# Side-chain chemistry at a minibinder interface with a lipocalin-like protein

The site considered here, on a lipocalin-like domain-containing protein from Maribacter, mixes glutamates with aromatic and aliphatic residues across several strands and loops. A binder must cover the nonpolar surface while leaving the carboxylates either hydrated or paired with polar partners. All structures and binding outcomes below, however plausible, are computed rather than measured.

Target sequence: MRYLFPFLFVMLLGCTDDDLNGDVIIHDIIGKWQLEATKISPGGIVDWTFVDDGVVYEFSKDGTLQLSKWEGCKAPVNGTFAIGEERLYLRFLCNSELYEPVYLISFEESKLILGFLGCIEECSYRFKKID

Starting minibinder, 82 residues: SELAEFAKALLRFLEKKAGKDNPKYKELRRLIFEFGKSPIAQSVSRTKKLLKELQDVYEKYKDEEDPNKMFDEAIEAVKRAL

Backbone model:
Amino acid sequence: MRYLFPFLFVMLLGCTDDDLNGDVIIHDIIGKWQLEATKISPGGIVDWTFVDDGVVYEFSKDGTLQLSKWEGCKAPVNGTFAIGEERLYLRFLCNSELYEPVYLISFEESKLILGFLGCIEECSYRFKKID
Amino acid sequence: SELAEFAKALLRFLEKKAGKDNPKYKELRRLIFEFGKSPIAQSVSRTKKLLKELQDVYEKYKDEEDPNKMFDEAIEAVKRAL
């Protein structure tokens, strides 16, 4: 009986995987992340530079974002985020000005790595999970 | 970002014309990097403004053999954005 419908089982499993990829990535970033290091290079090889008391990003299940600080803005800064095709899209207001940075997003050894796409060379940010 | 992709293309165009050791090339590249690492580069309106200004500079001078006017106006555009 089940062997006669092997395509339906594969179809059901396969059809949901593509829709769930975005949900899995969103689940992986949920919580609080503190900036611990940056890799800022105009060209050439650099190592991670440690950041003391780095900004905290909080990603919530409802798609909301909070930044503990942002240069020139009243803290905390509230906004939204979205994930698609290995990119993190942020959207927030600071002094009535709209900000929409886009990052390449990855995870390395439980660290969140963001690569800013507005930078012509390397501007990478490493975050540790703090809950 | 659209600005970062255009700026890289503009820098490649100017590198071909003037060489990577040209002082104006080095200055423009440095200023574009300083913009990109700044908080300003995450602003929608400021990024759109700089993109439009750089596109206009390219279109205005793309057919001139001497790249100096393109350099000078591109440098000024990035300085205004910073």
């Amino acid at each position: 009986m089940r062997y006669l419908f092997p395509f339906l089982f594969v179809m059901l499993l396969g059809c949901t995987d593509d829709d769930l990829n975005g949900d899995v990535i969103i689940h992986d970033i949920i919580g609080k992340w503190q900036l611990e290091a940056t890799k800022i290079s105009p060209g050439g090889i650099v190592d991670w530079t440690f950041v003391d008391d780095g900004v905290v990003y909080e990603f919530s299940k409802d798609g909301t974002l909070q930044l503990s600080k942002w240069e020139g803005c009243k803290a905390p800064v509230n906004g939204t985020f979205a994930i698609g095709e290995e990119r993190l899209y942020l959207r927030f207001l600071c002094n009535s000005e709209l900000y929409e940075p886009v990052y390449l997003i990855s995870f390395e050894e439980s660290k969140l790595i963001l690569g800013f796409l507005g930078c012509i060379e390397e501007c990478s940010y490493r975050f540790k999970k703090i809950d | 970002s659209e600005l970062a992709e255009f700026a890289k293309a503009l820098l490649r165009f100017l590198e071909k014309k003037a060489g990577k050791d040209n002082p104006k090339y080095k200055e423009l590249r440095r200023l574009i990097f300083e913009f990109g690492k700044s908080p300003i580069a995450q602003s929608v309106s400021r990024t759109k403004k700089l993109l439009k200004e750089l596109q206009d500079v390219y279109e205005k001078y793309k057919d001139e053999e001497d790249p100096n006017k393109m350099f000078d106006e591109a440098i000024e555009a990035v300085k205004r954005a910073l």

Each trial applies script-chosen mutations to the parent, the best design up to that point, and is judged against it.

## Helix 2 and the target loop around Ile120

The first trial combines p.Lys16Glu and p.Ile32Leu. Binder Lys16, in helix 1, makes no lasting contact with the target, while Ile32, in helix 2, rests against target Ile120. The predicted binding outcome, with the parent as the point of comparison, is a gain. Glu16 also stays clear of the target and Leu32 only grazes Ile120, so the contacts do not explain the result. Neither mutation can be credited alone, and both are carried forward.

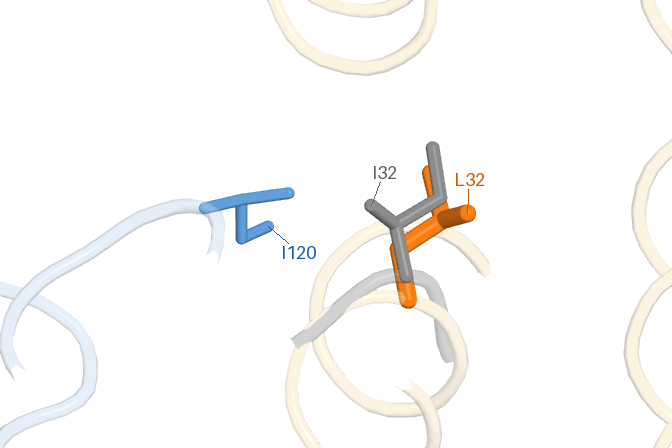
The p.Ile32Leu site beside target Ile120, with the old side chain in gray, the new one in orange and the target in blue. The close-ups each come from a single predicted structure, whose polar contacts are dashed; the text follows the consensus of the predictions, so the two can differ.

The mutation p.Phe33Tyr adds a hydroxyl to a helix 2 ring that bridges two target segments: Ile40, Ser41 and Pro42 in one, and Cys119, Ile120, Glu121 and Cys123 in the other. The variant behaves in the model as a compromised binder. Tyr33 retains only the first segment, perhaps because the hydroxyl is hard to accommodate where the phenyl ring sat.

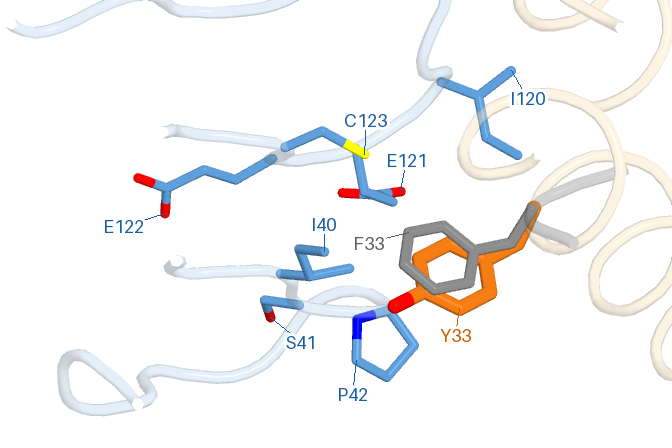
Mutation p.Phe33Tyr among target Ile40 to Pro42 and Ile120 to Cys123.

One helical turn along, p.Gly36Tyr replaces a glycine that lightly brushes target Phe116, Gly118 and Cys119. The change is predicted to render the binder less potent than the parent. Tyr36 lies against target Gly118, Cys119 and Ile120, and binder Ala4, Ala7 and Leu32 also meet Ile120, but Phe33 loses target Cys119, Ile120 and Glu121. The added bulk probably shifts this loop away from Phe33.

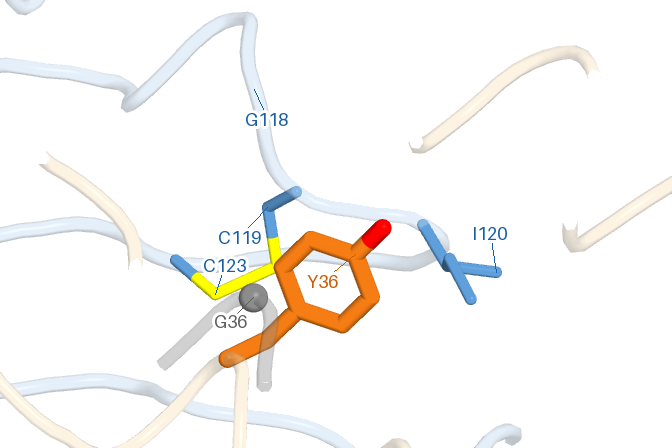
Mutation p.Gly36Tyr with target Gly118, Cys119, Ile120 and Cys123.

The next trial pairs p.Arg29Lys with p.Leu32Glu. Binder Arg29, in helix 2, forms a salt bridge with target Glu121 and a hydrogen bond to the backbone of target Pro42, while Leu32 skims Ile120. Modelled binding is far looser than the parent's. Lys29 loses both polar interactions and scarcely reaches Pro42. Binder Glu32 and Ala7 contact target Ile120, and Phe33 again parts from Cys119 to Glu121. The lost bridge and a carboxylate set against a nonpolar side chain may both contribute.

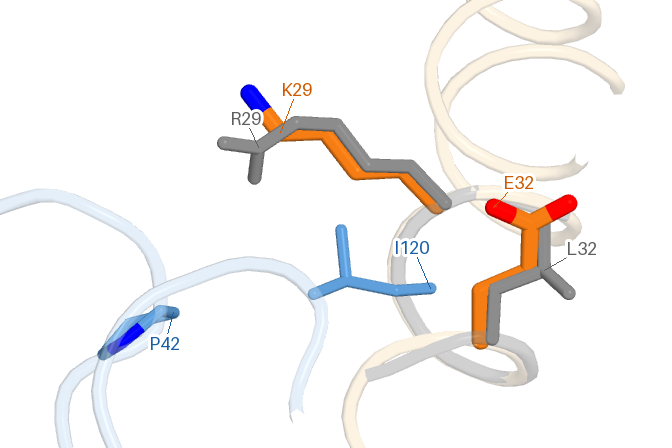
Mutations p.Arg29Lys and p.Leu32Glu near target Pro42 and Ile120, with the old binder superposed on the new pose.

## The connecting loop and its flanking helices

In helix 3, p.Arg46Lys alters an arginine that lies along target Glu97 and forms a salt bridge with it. Following this mutation, the complex shows improved predicted binding. Lys46 keeps the bridge without the packing, which suggests that charge pairing matters more here than surface contact, although the contacts do not reveal why lysine is preferred. This variant becomes the parent.

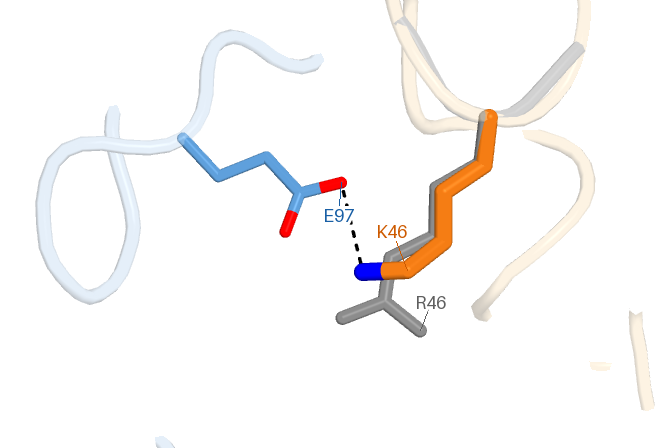
Mutation p.Arg46Lys opposite target Glu97.

The mutation p.Ile40Ala shortens a residue in the binder's loop between helices 2 and 3 that has no persistent target contact. Against the parent, the computed outcome is a wash. Ala40 likewise has no partner, and the hydrogen bond from binder Gln42 to target Tyr103 disappears at little apparent cost. The parent is retained.

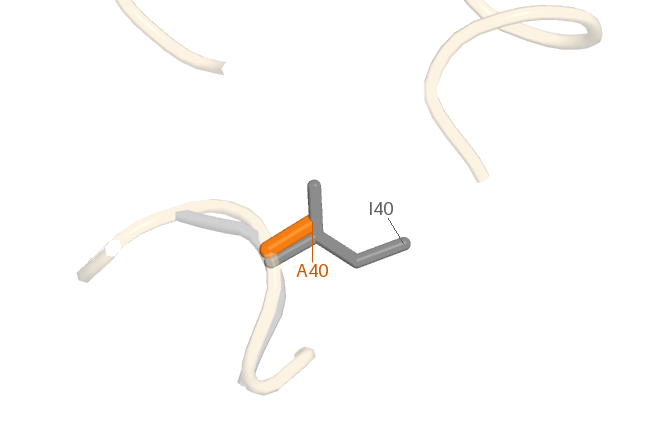
The binder's p.Ile40Ala site, with no target residue near enough to draw.

Near the end of helix 2, p.Lys37Tyr replaces a lysine that here makes only glancing contact with target Ile40 and Cys123. The variant is predicted to behave as a poorer binder. Tyr37 settles against both residues, so the contacts do not account for the loss; closer packing alone is an unreliable sign of improvement.

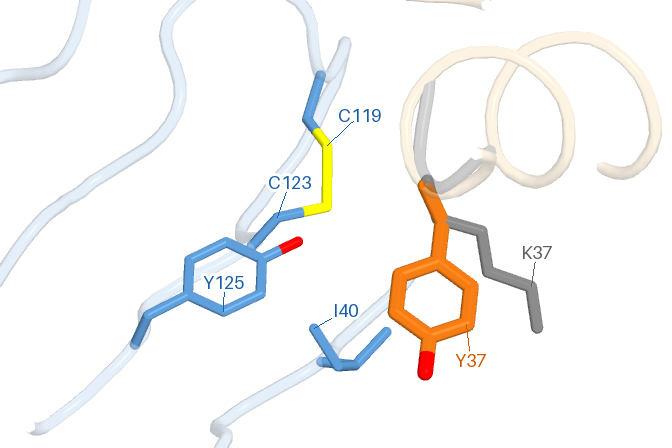
Mutation p.Lys37Tyr with target Ile40, Cys119, Cys123 and Tyr125.

With p.Arg29Met, a neutral side chain replaces the binder's salt-bridge partner for target Glu121. The model suggests that this may leave the binder less potent. Met29 merely brushes target Ile120. Farther away, binder Ala41 loses target Phe116, and Lys46 loses its bridge to target Glu97. A likely cause is that methionine offers Glu121 neither a charge nor a hydrogen-bond donor.

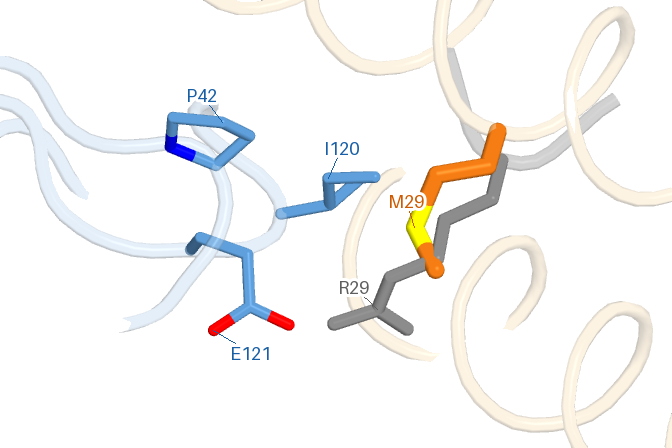
Mutation p.Arg29Met near target Pro42, Ile120 and Glu121.

The mutations p.Gly36Asn and p.Gln42Trp come together. Binder Gly36 sits lightly against target Phe116, Gly118 and Cys119. Gln42, in the connecting loop, nestles among target Trp70, Tyr99, Pro101 and Phe116, hydrogen-bonds to Tyr103 and pairs its backbone with that of Glu100. Modelled in complex with the target, the variant appears to be a much weaker binder.

Trp42 preserves most of these contacts, although it packs against Tyr103 instead of hydrogen-bonding to it. Asn36 bonds to the target backbone at Gly118 and Ile120 and presses on Cys119 and Ile120, while binder Phe33 loses Cys119 to Glu121. The resemblance to p.Gly36Tyr suggests crowding at position 36, but Trp42 may share responsibility.

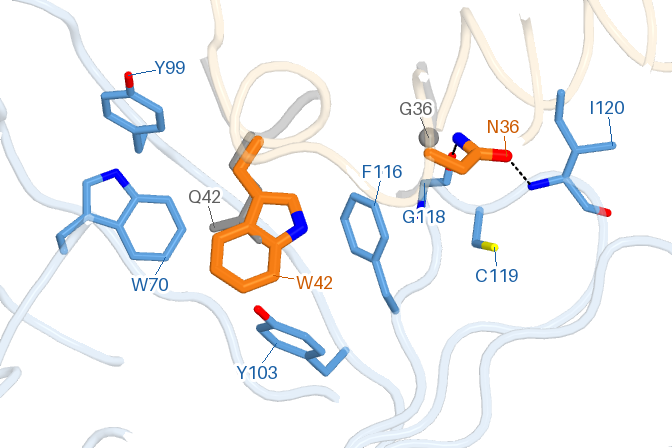
Mutations p.Gly36Asn and p.Gln42Trp with target Trp70, Tyr99, Tyr103, Phe116 and Gly118 to Ile120.

Another pair, p.Ala41Trp and p.Gln42Tyr, changes the same glutamine and the adjacent alanine, which rests on target Phe116. Predicted binding is probably looser than the parent's. Trp41 only grazes target Glu71, and Tyr42 only Tyr99. The backbone bond to target Glu100 and the bridge from binder Lys46 vanish, while binder Gly36 and Lys37 gain backbone hydrogen bonds to target Cys119 and Tyr125, respectively. Two neighbouring rings may be too bulky for the loop to seat as before.

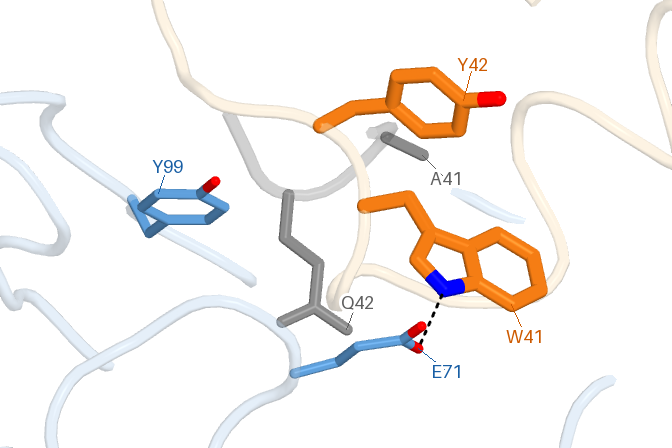
Mutations p.Ala41Trp and p.Gln42Tyr near target Glu71 and Tyr99, with the old binder overlaid on the new pose.

## Helical contacts at target Glu121 and the Glu97 strand

The mutation p.Arg29His places an imidazole where the parent's arginine pairs with target Glu121. The resulting complex shows improved binding in the calculation. His29 both hydrogen-bonds to Glu121 and lies against it. Since histidine is mostly uncharged at neutral pH, and neither lysine nor methionine engages Glu121 in the earlier trials, a well-placed donor seems to matter more than positive charge. His29 is carried forward.

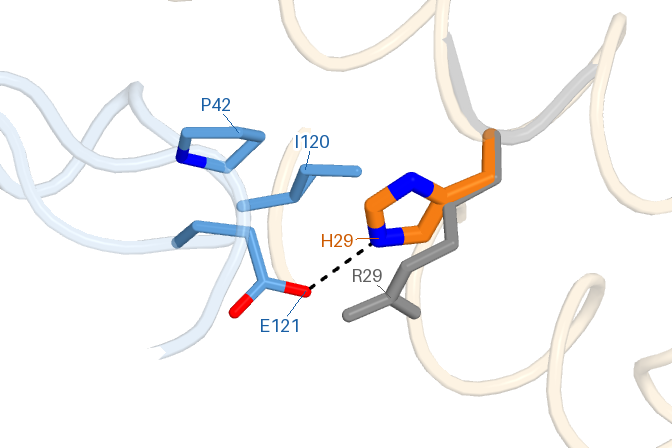
Mutation p.Arg29His with target Pro42, Ile120 and Glu121.

At the start of helix 3, p.Val44Ile enlarges a valine that touches target Leu98 and Glu100 and shares a backbone hydrogen bond with Leu98. Relative to the parent, the predicted outcome is a loss. Ile44 keeps all of these interactions, so the contacts leave the result unexplained.

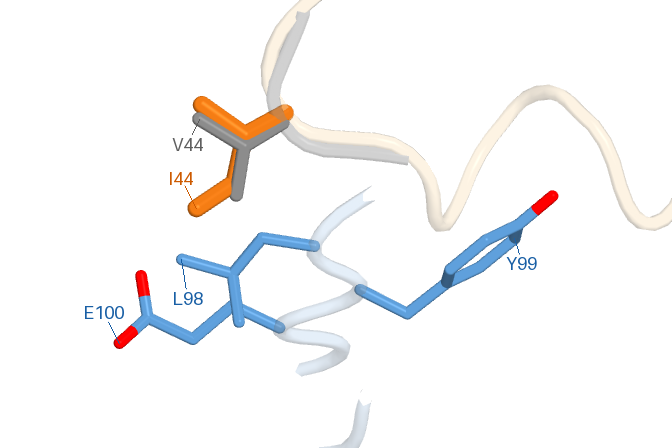
Mutation p.Val44Ile beside target Leu98, Tyr99 and Glu100.

In p.Phe33Glu, a carboxylate replaces the ring that spans the target's Ile40 and Ile120 segments. The variant behaves computationally as a severely compromised binder. Glu33 retains only target Pro42 and Glu121, while binder His29 picks up Ile120. The mutation probably both sacrifices nonpolar burial and introduces repulsion from Glu121.

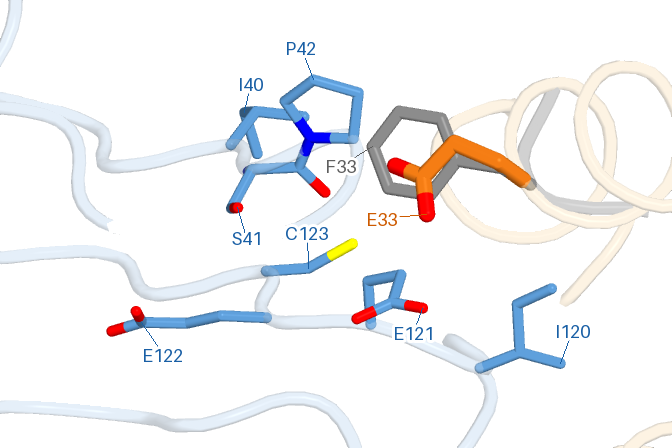
Mutation p.Phe33Glu among target Ile40 to Pro42 and Ile120 to Cys123.

The pair p.Phe33Trp and p.Gln42Met alters both that bridging ring and the glutamine lodged among the target's aromatic residues. The modelled variant seems no different from the parent as a binder. Trp33 contacts target Ser41, Pro42, Ile120 and Glu121, so it still spans both segments, and it hydrogen-bonds to the Ser41 backbone. Met42 keeps the glutamine's packing and backbone bond but lacks the bond to target Tyr103, and binder Ser45 loses a hydrogen bond to target Glu97. Both replacements may be adequate, or their effects may cancel. Neither is adopted.

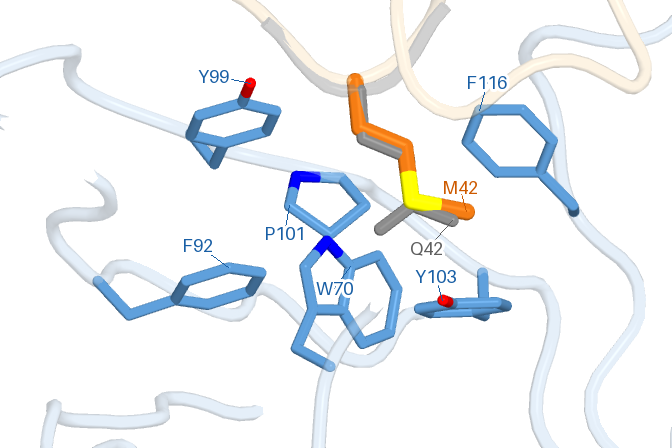
Mutation p.Gln42Met with target Trp70, Phe92, Tyr99, Pro101, Tyr103 and Phe116.

The next trial joins p.Phe33Tyr to p.Lys46Phe, changing the bridging ring and the lysine paired with target Glu97. Binding is expected to be looser than the parent's. Tyr33 holds only target Ser41 and Pro42, and Phe46 leans on Glu97 with no charge to offer, although binder His29 and Leu32 gain contact with target Ile120. Tyr33 alone is unfavorable in an earlier parent, so any added cost of Phe46 is uncertain.

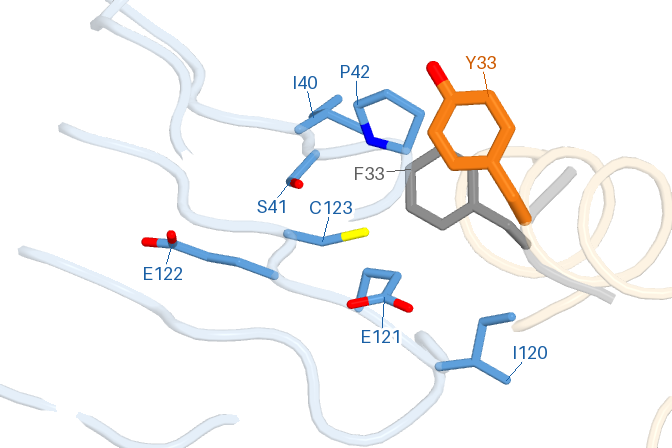
Mutation p.Phe33Tyr in the double variant, with target Ile40 to Pro42 and Ile120 to Cys123.

## Around the target's Trp70 and Tyr99 patch

The mutation p.Pro39Met replaces a proline in the binder's loop that rests on target Trp70 and Glu71. After this change, the complex shows essentially unchanged predicted binding. Met39 covers the same residues, suggesting that the proline ring is not essential. The bond from binder Gln42 to target Tyr103 is again lost without evident penalty, and the parent stands.

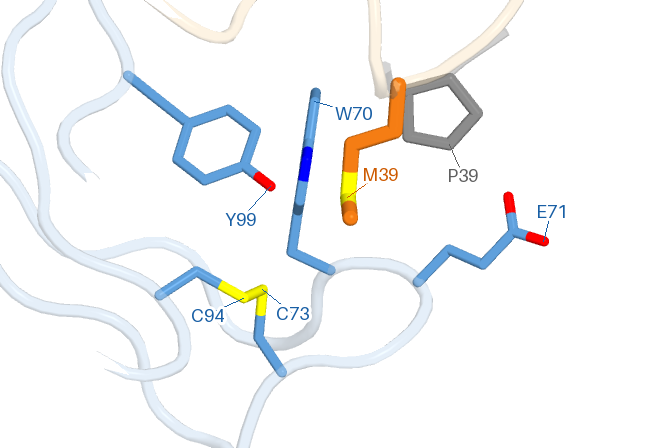
Mutation p.Pro39Met near target Trp70, Glu71, Cys73, Cys94 and Tyr99.

With p.Gln42Pro, proline replaces the glutamine that occupies this aromatic patch and pairs with the backbone of target Glu100. The computed outcome is a loss against the parent. Binder Pro42 has only a fleeting touch on target Tyr99, and the backbone bond is gone. Binder Ser45 and Lys46 also release target Glu97, and Pro39 leaves Glu71, despite new contacts from binder Ile40 to target Trp70 and from Val44 to Tyr99. Proline lacks an amide hydrogen and restricts the backbone, either of which could unseat the loop.

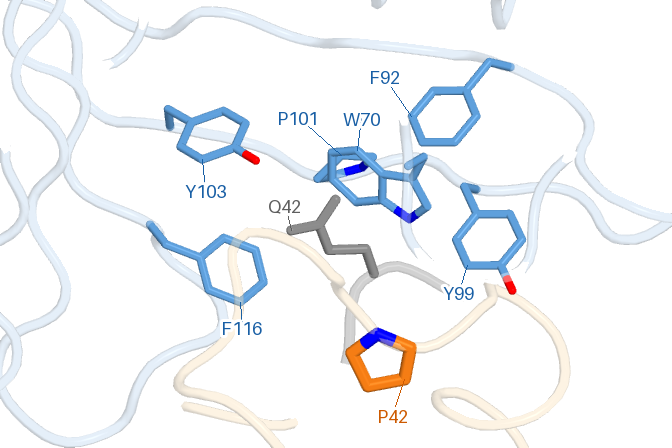
Mutation p.Gln42Pro with target Trp70, Phe92, Tyr99, Pro101, Tyr103 and Phe116.

The pair p.Lys37Trp and p.Val44Arg changes a lysine now resting on target Ile40 and the valine beside target Leu98 and Glu100. The variant is predicted to behave as a greatly impaired binder. Trp37 still meets Ile40. Arg44 keeps its packing and backbone bond with Leu98 and forms a salt bridge to Glu100, but it also approaches target Arg91. Repulsion may outweigh the new bridge, although the earlier losses with larger residues at both positions mean that either mutation could contribute.

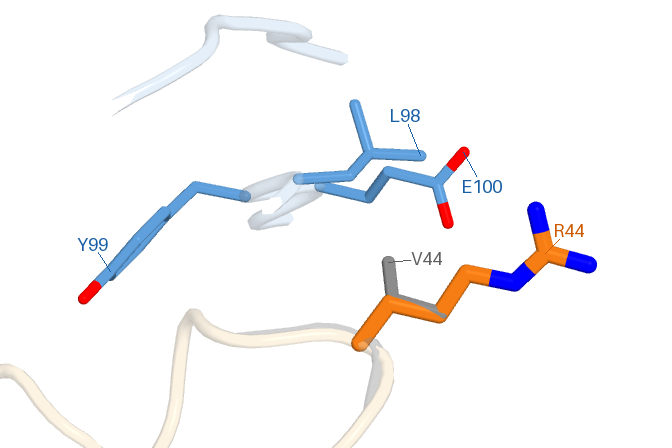
Mutation p.Val44Arg beside target Leu98, Tyr99 and Glu100.

## The interface as a whole

The best design carries p.Lys16Glu, p.Arg29His, p.Ile32Leu and p.Arg46Lys. It is predicted to bind far better than the starting design, and its interface is modelled with confidence.

Final sequence: SELAEFAKALLRFLEEKAGKDNPKYKELHRLLFEFGKSPIAQSVSKTKKLLKELQDVYEKYKDEEDPNKMFDEAIEAVKRAL

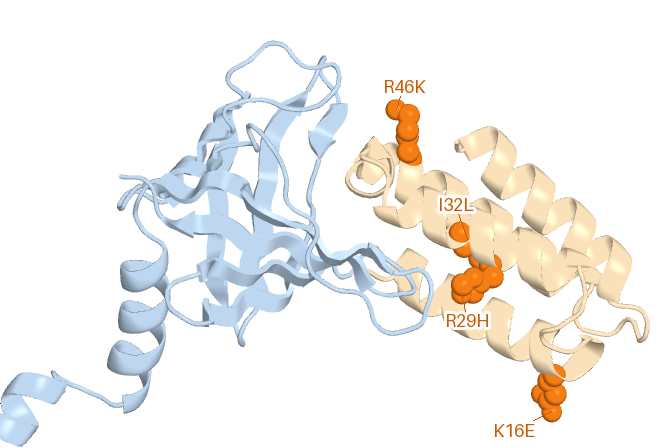
The final complex, with the target in pale blue, the binder in pale orange and the side chains that differ from the start as orange spheres.

The predictions favor an interface built on binder positions 33 and 42. Position 33 suits an aromatic ring that reaches both target segments: phenylalanine, or possibly tryptophan, rather than tyrosine or glutamate. Position 42 suits glutamine, or possibly methionine, lying in the aromatic patch with its backbone paired to target Glu100. Its hydrogen bond to target Tyr103 appears dispensable.

Around these anchors, the models prefer histidine at 29 to hydrogen-bond with target Glu121, lysine at 46 to pair with target Glu97, and compact residues in between: Gly36, Val44 and probably Ala41. Binder positions 39 and 40 tolerate the replacements tried. The predictions argue against added bulk at 36, aromatic residues at 37 and proline at 42, and, less certainly, against an acid at 32 or arginine at 44. They do not reward new contacts that come at the expense of either anchor.